Substitutions in a minibinder directed at a TonB C-terminal domain-containing protein

The target was a TonB C-terminal domain-containing protein from Rubrivirga sp. SAORIC476, possibly represented here by a single domain. Its binding site combined exposed hydrophobic side chains with backbone polar groups and acidic residues, largely on a short helix and nearby loops.

Target sequence: MQGLARLALTSLLVALAAGCDSQPSPDVVYSLDEVAMRPTPLIGWSTAALLYDYPEFASRAGIDGAVRVSVVVGPDGTSQDPRIESSPNELLSEHALATVRALVWEPGEVNGAAVRVRGDVCVRYELEGTGVEAVGSTVFGWCGS

Starting sequence of the 75-residue binder: DEEIKELLKEMTKEEKKEVRKILRELYKDYQEDLEFYRKSGESLSDLKEAITEFVRLAEFLIKKVLRRRRRRRRR

The predicted pose of the binder on its target:
Amino acid sequence: MQGLARLALTSLLVALAAGCDSQPSPDVVYSLDEVAMRPTPLIGWSTAALLYDYPEFASRAGIDGAVRVSVVVGPDGTSQDPRIESSPNELLSEHALATVRALVWEPGEVNGAAVRVRGDVCVRYELEGTGVEAVGSTVFGWCGS
Amino acid sequence: DEEIKELLKEMTKEEKKEVRKILRELYKDYQEDLEFYRKSGESLSDLKEAITEFVRLAEFLIKKVLRRRRRRRRR
Repeated sequence: MQGLARLALTSLLVALAAGCDSQPSPDVVYSLDEVAMRPTPLIGWSTAALLYDYPEFASRAGIDGAVRVSVVVGPDGTSQDPRIESSPNELLSEHALATVRALVWEPGEVNGAAVRVRGDVCVRYELEGTGVEAVGSTVFGWCGS
Repeated sequence: DEEIKELLKEMTKEEKKEVRKILRELYKDYQEDLEFYRKSGESLSDLKEAITEFVRLAEFLIKKVLRRRRRRRRR
């Protein structure tokens, strides 16, 4: 309860200071091609690939491919409405969806303002070799990047 | 391009497993904090700062692991 009281006082002061600027439209969702700054995971794409590496069961079973996950990145840096657009396998889908849902983002920008941006994250699950010796790696990024 | 991307190209499979294990343990505390902030609706600014520091720690750890290997190869 104490955090609620502090937030109320802080929010009032911020609202007074911030209420005179641009007229944001929270209903507008921009595409990746419409923004000056694309959203990026705060941990970075490469760190995300390291932390959320290839599911071991999938690599042992020889399951690979690319999963396309549609997501809206909010101006607050959250993943909103992540959903599978295409996938070669449900185990990869579950991993990709959980990963994208867990990301915290540097939001996209238009004219210096954080905006809602919808994009497709491509999660590529790549295997080198075969059988138990296969080496799996995961690559994350905006599709078509 | 991130500096981590270039460093990962130099790491062996075993080194990546070692680093991942350590980073996952460290990141658990951040993930628990993230869930708390998401549920409470509080500002994510403090958490974003903490995540940025986590990335710096990740870079430092990877560099230490790579420097350790280079010393061993010279023996």

Binding was never measured, and all structures and effects described here came from computational prediction. Initially, binder helix 1 lay against target Gly44, Ser46 and Leu50, helix 2 reached Leu51, Asp53, Val104 and Val135, and helix 3 covered Leu42 and Ile43. Each trial was compared with the parent sequence, the best design at that point.

In trial 1, with D1E + K13A + L47Y, affinity was predicted to increase. Binder Asp1 had lacked a stable partner, whereas Glu1 touched target Gly44 and hydrogen-bonded to the Trp45 backbone. On helix 3, Tyr47 reached target Leu42, which leucine had not, while Ala13 preserved the contact with target Val135. Either new anchor may have outweighed the separation of binder Ile51 from target Val104. All three substitutions were carried forward.

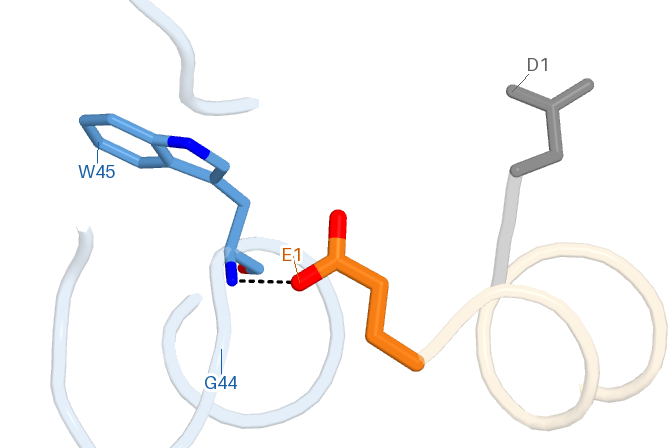
D1E beside target Gly44 and Trp45, with the old binder overlaid on the new pose (old side chain gray, new side chain orange, target residues blue). These views use one predicted model apiece and draw its polar contacts as dashes; the discussion ignores those that don't recur across predictions.

In trial 2, I4Y + K48N produced far looser predicted binding than the parent sequence. The variant could not be placed reliably on the target. Binder Ile4 had rested on target Ser46, and Lys48 had touched target Leu42 and formed a salt bridge with Glu106, which a short, neutral asparagine could not reproduce.

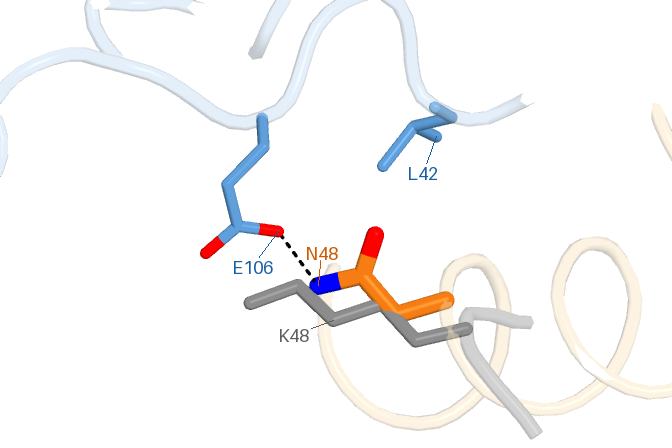
K48N with target Leu42 and Glu106.

In trial 3, L34M + S43P + A58M, when placed in the parent sequence, shifted modelled binding very unfavorably. Binder Met58 gained contact with target Thr47, but Met34 lost target Val104, Ala13 lost Val135, and Val55 lost Ile43. Added bulk on helix 3 or the proline in the preceding loop may have disturbed the fit.

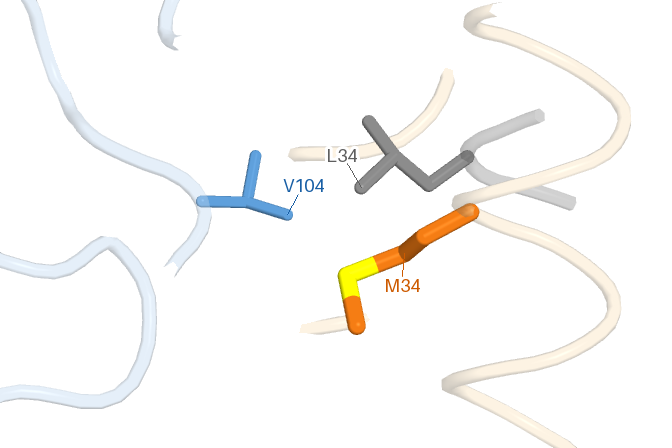
L34M with target Val104.

With L34M + K48F + F54V included, the trial 4 binder was expected to underperform the parent sequence. Met34 retained target Val104 this time. Phe48 still met target Leu42 but could not pair with Glu106, and the smaller Val54 kept target Ile43 while losing Leu51. Gains elsewhere apparently did not compensate.

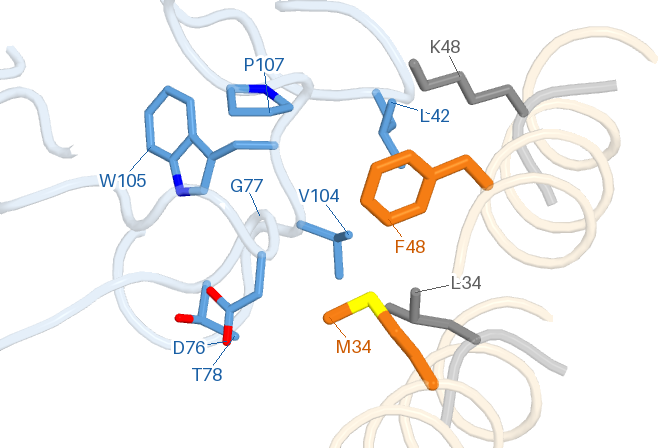
K48F and L34M with nearby target residues, including Leu42, Val104 and Trp105.

With Y27R + V55Q in place, the trial 5 binder was predicted to bind far better. On helix 2, Tyr27 had lain against target Ile43 and Leu51; Arg27 kept Leu51, formed a salt bridge with Asp53 and hydrogen-bonded to the Leu50 backbone. On helix 3, Gln55 replaced a nonpolar contact with target Ile43 by hydrogen bonds to its backbone and to Thr47. Both side chains plausibly satisfied polar groups bordering the hydrophobic patch, although the binder also shifted, bringing Glu1 to target Thr47. This variant became the parent sequence.

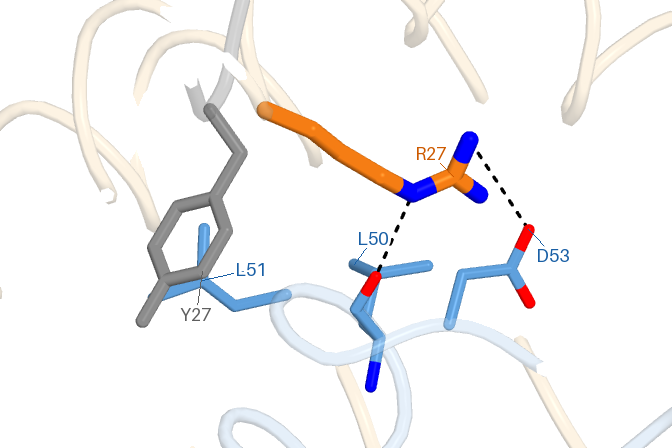
Y27R with target Leu50, Leu51 and Asp53, the old binder overlaid on the new pose.

In trial 6, with L26E + K48R + I62L, affinity was predicted to fall sharply. Binder Arg48 exchanged contact with target Leu42 for a salt bridge to Glu106, Leu62 settled against target Leu50, which isoleucine had only grazed, and position 26 remained unengaged. Losses elsewhere, including a salt bridge from binder Lys17 to target Glu133, may have contributed, but the contacts did not clearly explain so large a drop.

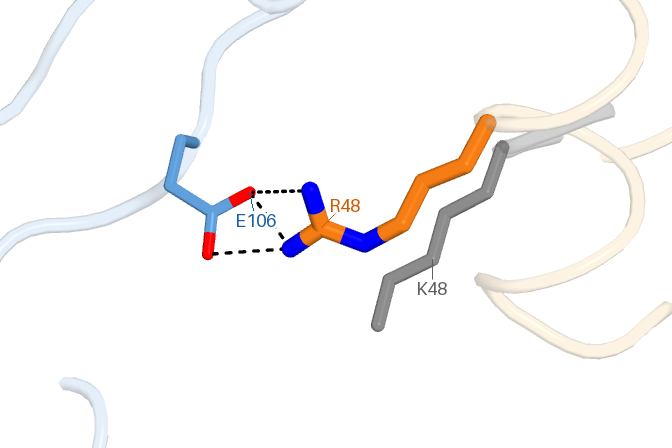
K48R with target Glu106, the old binder overlaid on the new pose.

In trial 7, R24Q + R38K + Y47W gave much weaker computed binding than the parent sequence. No dependable complex emerged. Binder Arg24 had paired with target Glu56, Arg38 had touched target Ala102 and Val104, and Tyr47 had spanned target Leu42 and Val104. Loss of the charge pair and crowding by tryptophan were both possible causes.

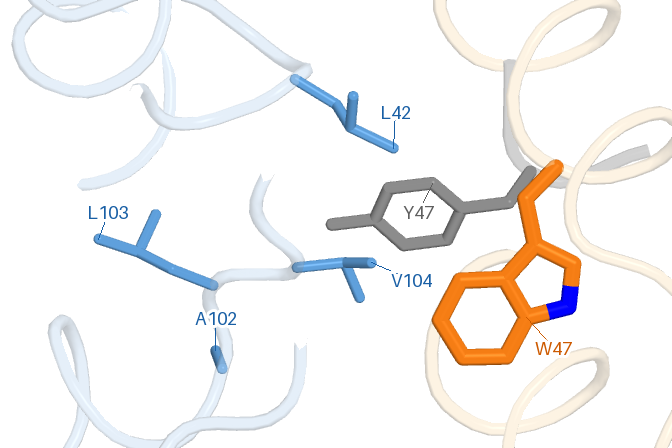
Y47W overlaid on the earlier pose, with target Leu42, Ala102, Leu103 and Val104.

In trial 8, introducing L23Y + K48I + F54M moved predicted binding in a strongly unfavorable direction. The variant's position was uncertain. In the parent sequence, Leu23 and Phe54 had converged on target Leu50, and Lys48 had lain against target Leu42, so the new shapes may have spoiled a close hydrophobic fit.

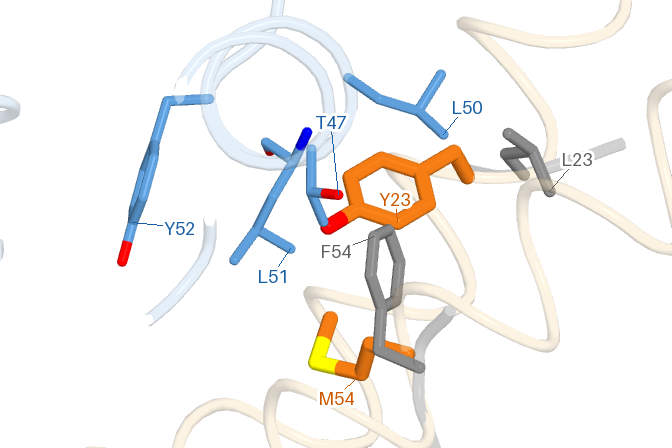
F54M and L23Y overlaid on the earlier pose, with target Thr47, Leu50, Leu51 and Tyr52.

With E1D + K16R + Q31K included, the trial 9 binder was expected to outbind the parent sequence. On helix 2, Arg16 traded contact with target Val135 for a salt bridge to Glu128, while binder Ala13 returned to Val135. Asp1 lost the bond to target Trp45 but kept those to the Ser46 backbone and Thr47. Lys31 stayed against target Leu51 and Tyr52 without glutamine's backbone hydrogen bond. A better charge match to this acidic surface was a plausible explanation, and all three substitutions entered the parent sequence.

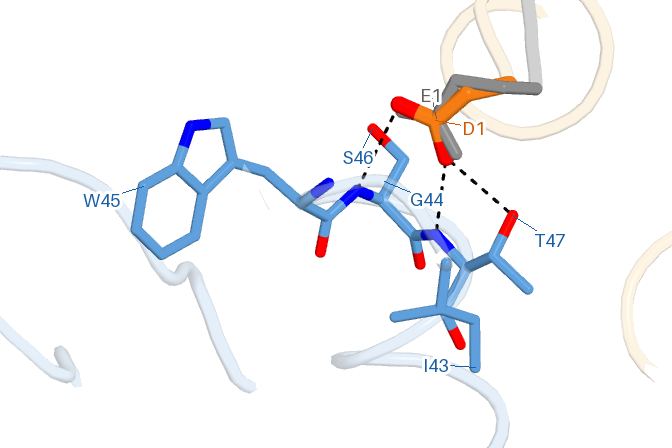
E1D with target residues Ile43 through Thr47.

With D1Q + L23Y + I51A in place, the trial 10 binder was predicted to bind far worse. It adopted no trustworthy pose. Binder Asp1 had hydrogen-bonded to target Ser46 and Thr47, Leu23 had touched target Leu50, and Ile51 had covered target Leu42 and Ile43, a surface that alanine was probably too small to bury.

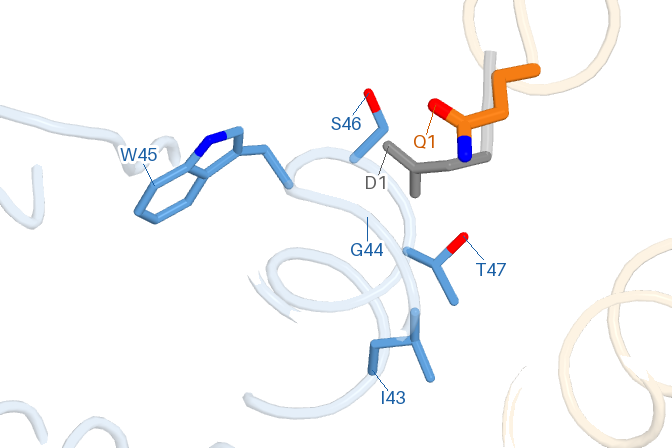
D1Q with target residues Ile43 through Thr47.

In trial 11, with K17P + F54W, computed affinity decreased greatly. Binder Pro17 lost lysine's contact with target Val135, and Trp54 kept target Thr47 and Leu51 but not Leu50. The binder moved, breaking the bonds from its Asp1 to target Thr47. Proline may have distorted helix 2, or the larger ring may have displaced helix 3.

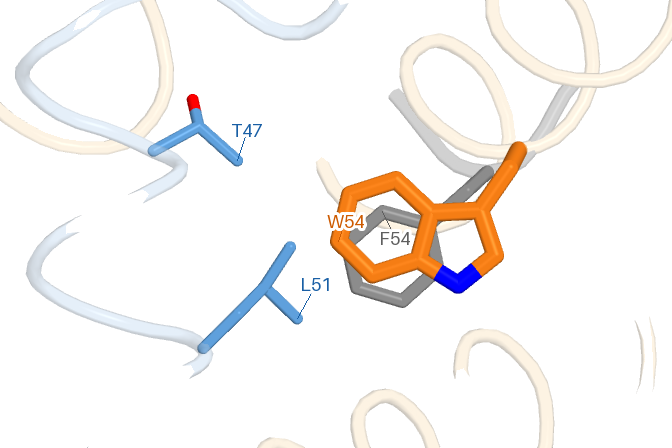
F54W with target Thr47 and Leu51, the old binder overlaid on the new pose.

In trial 12, R24S + Y47L produced looser predicted binding than the parent sequence. Binder Ser24 lost the salt bridge to target Glu56, and Leu47 touched target Val104 but no longer Leu42. Binder Arg20 also released the target Tyr54 backbone. The result suggested that a longer reach mattered at one or both substituted positions.

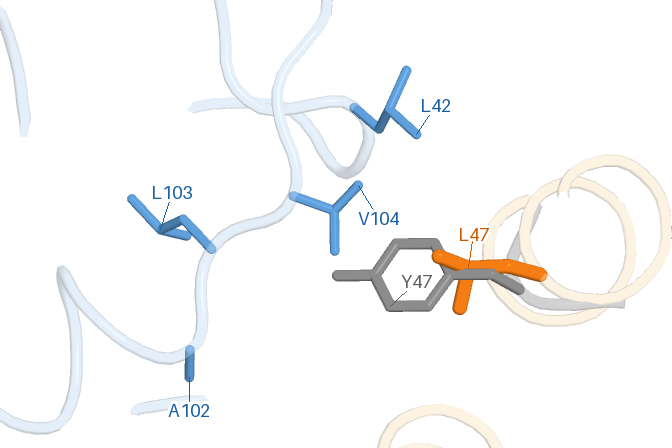
Y47L with target Leu42, Ala102, Leu103 and Val104.

In trial 13, D1L + Q55H, when placed in the parent sequence, shifted modelled binding very unfavorably. No bound arrangement could be assigned with confidence. Both original side chains had hydrogen-bonded to target Thr47 and the neighboring backbone. A leucine side chain could not do so, and the rigid histidine ring may have lacked a suitable geometry.

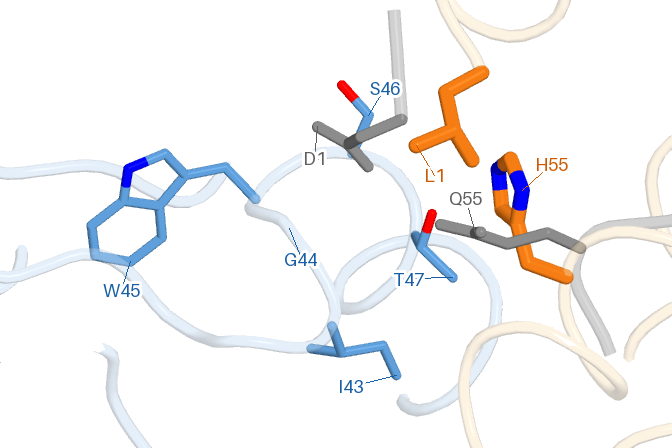
D1L and Q55H overlaid on the earlier pose, with target residues Ile43 through Thr47.

With I4T + F54V included, the trial 14 binder was expected to fall far short of the parent sequence. Its placement was unresolved. Binder Ile4 had contacted target Ser46 and Leu50, and Phe54 had covered target Thr47, Leu50 and Leu51. Shrinking both probably left this patch poorly buried.

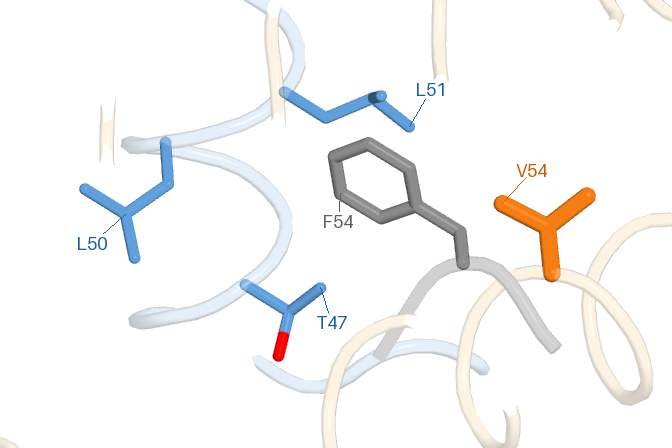
F54V with target Thr47, Leu50 and Leu51.

With K31Q + K48R + F54L in place, the trial 15 binder was predicted to bind much more weakly. The modelled complex was unreliable. Binder Lys31 and Phe54 had shared target Leu51, and Lys48 had touched target Leu42. Because earlier parent sequences had tolerated Gln31, the helix 3 substitutions were the likelier causes.

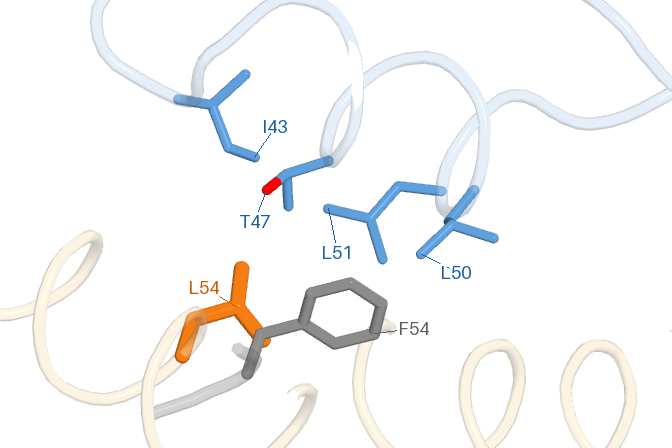
F54L with target Ile43, Thr47, Leu50 and Leu51.

In trial 16, L23F + R27E + F54M gave far looser computed binding than the parent sequence. No credible pose was obtained. Binder Arg27 had paired with target Asp53, which glutamate would be expected to repel, and the other substitutions reshaped side chains that had rested on target Leu50.

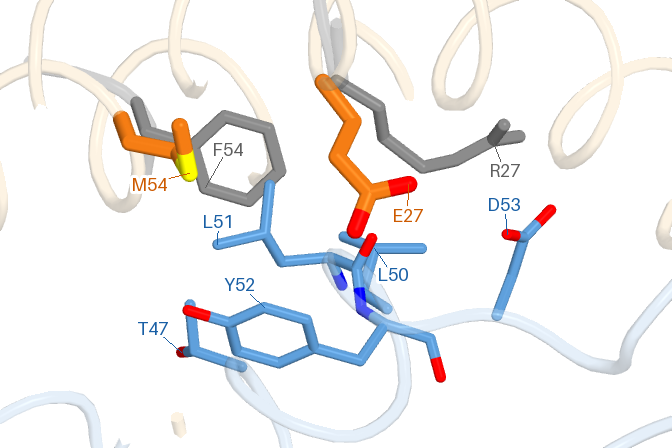
R27E and F54M overlaid on the earlier pose, with target residues including Leu50, Leu51 and Asp53.

In trial 17, introducing K17R + Q55E left predicted binding about where it was. Binder Arg17 retained target Val135 and added a hydrogen bond to the Glu133 backbone. Glu55 kept its bond to target Thr47 but lost that to the Ile43 backbone, consistent with removal of the amide donor. Gain and loss may have offset each other, and the parent sequence was retained.

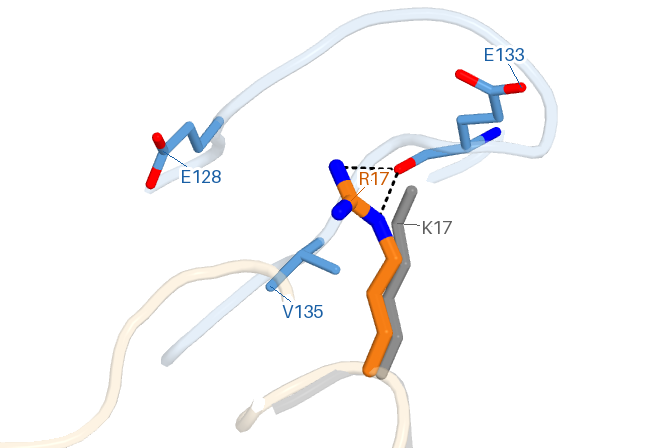
K17R with target Glu128, Glu133 and Val135.

The best design overall came from trial 9. It had a confidently modelled interface and was predicted to bind far better than the starting design. It carried K13A + K16R + Y27R + Q31K + L47Y + V55Q, position 1 having returned to aspartate.

Final sequence: DEEIKELLKEMTAEERKEVRKILRELRKDYKEDLEFYRKSGESLSDYKEAITEFQRLAEFLIKKVLRRRRRRRRR

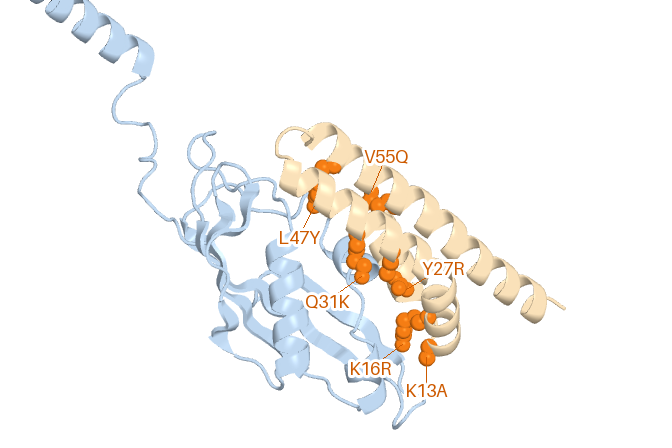
The final complex, with the target pale blue, the binder pale orange and side chains that differ from the start as orange spheres.

Overall, the predictions favored a hydrophobic center with a polar rim, although no substitution was tested alone and individual roles remained inferences. At the center, binder Ile4, Leu23 and Phe54 gathered around target Leu50, with Phe54 also covering Leu51, while binder Tyr47, Lys48 and Ile51 covered the target patch of Leu42, Ile43 and Val104. Near target Thr47, the favored designs had an acidic residue at binder position 1 and a hydrogen-bonding glutamine at 55, where glutamate appeared tolerable. Along helix 2, they presented long, basic side chains: Arg16 for target Glu128, Arg20 and Arg27 for target Asp53, and Arg24 for target Glu56.

The predictions disfavored every combination that replaced binder Phe54, Lys48 or Leu23, even conservatively. They also argued against shrinking binder Ile4 or Ile51, exchanging Tyr47 for leucine or tryptophan, removing the negative charge at position 1 or the positive charges at 24 and 27, and placing proline within helix 2.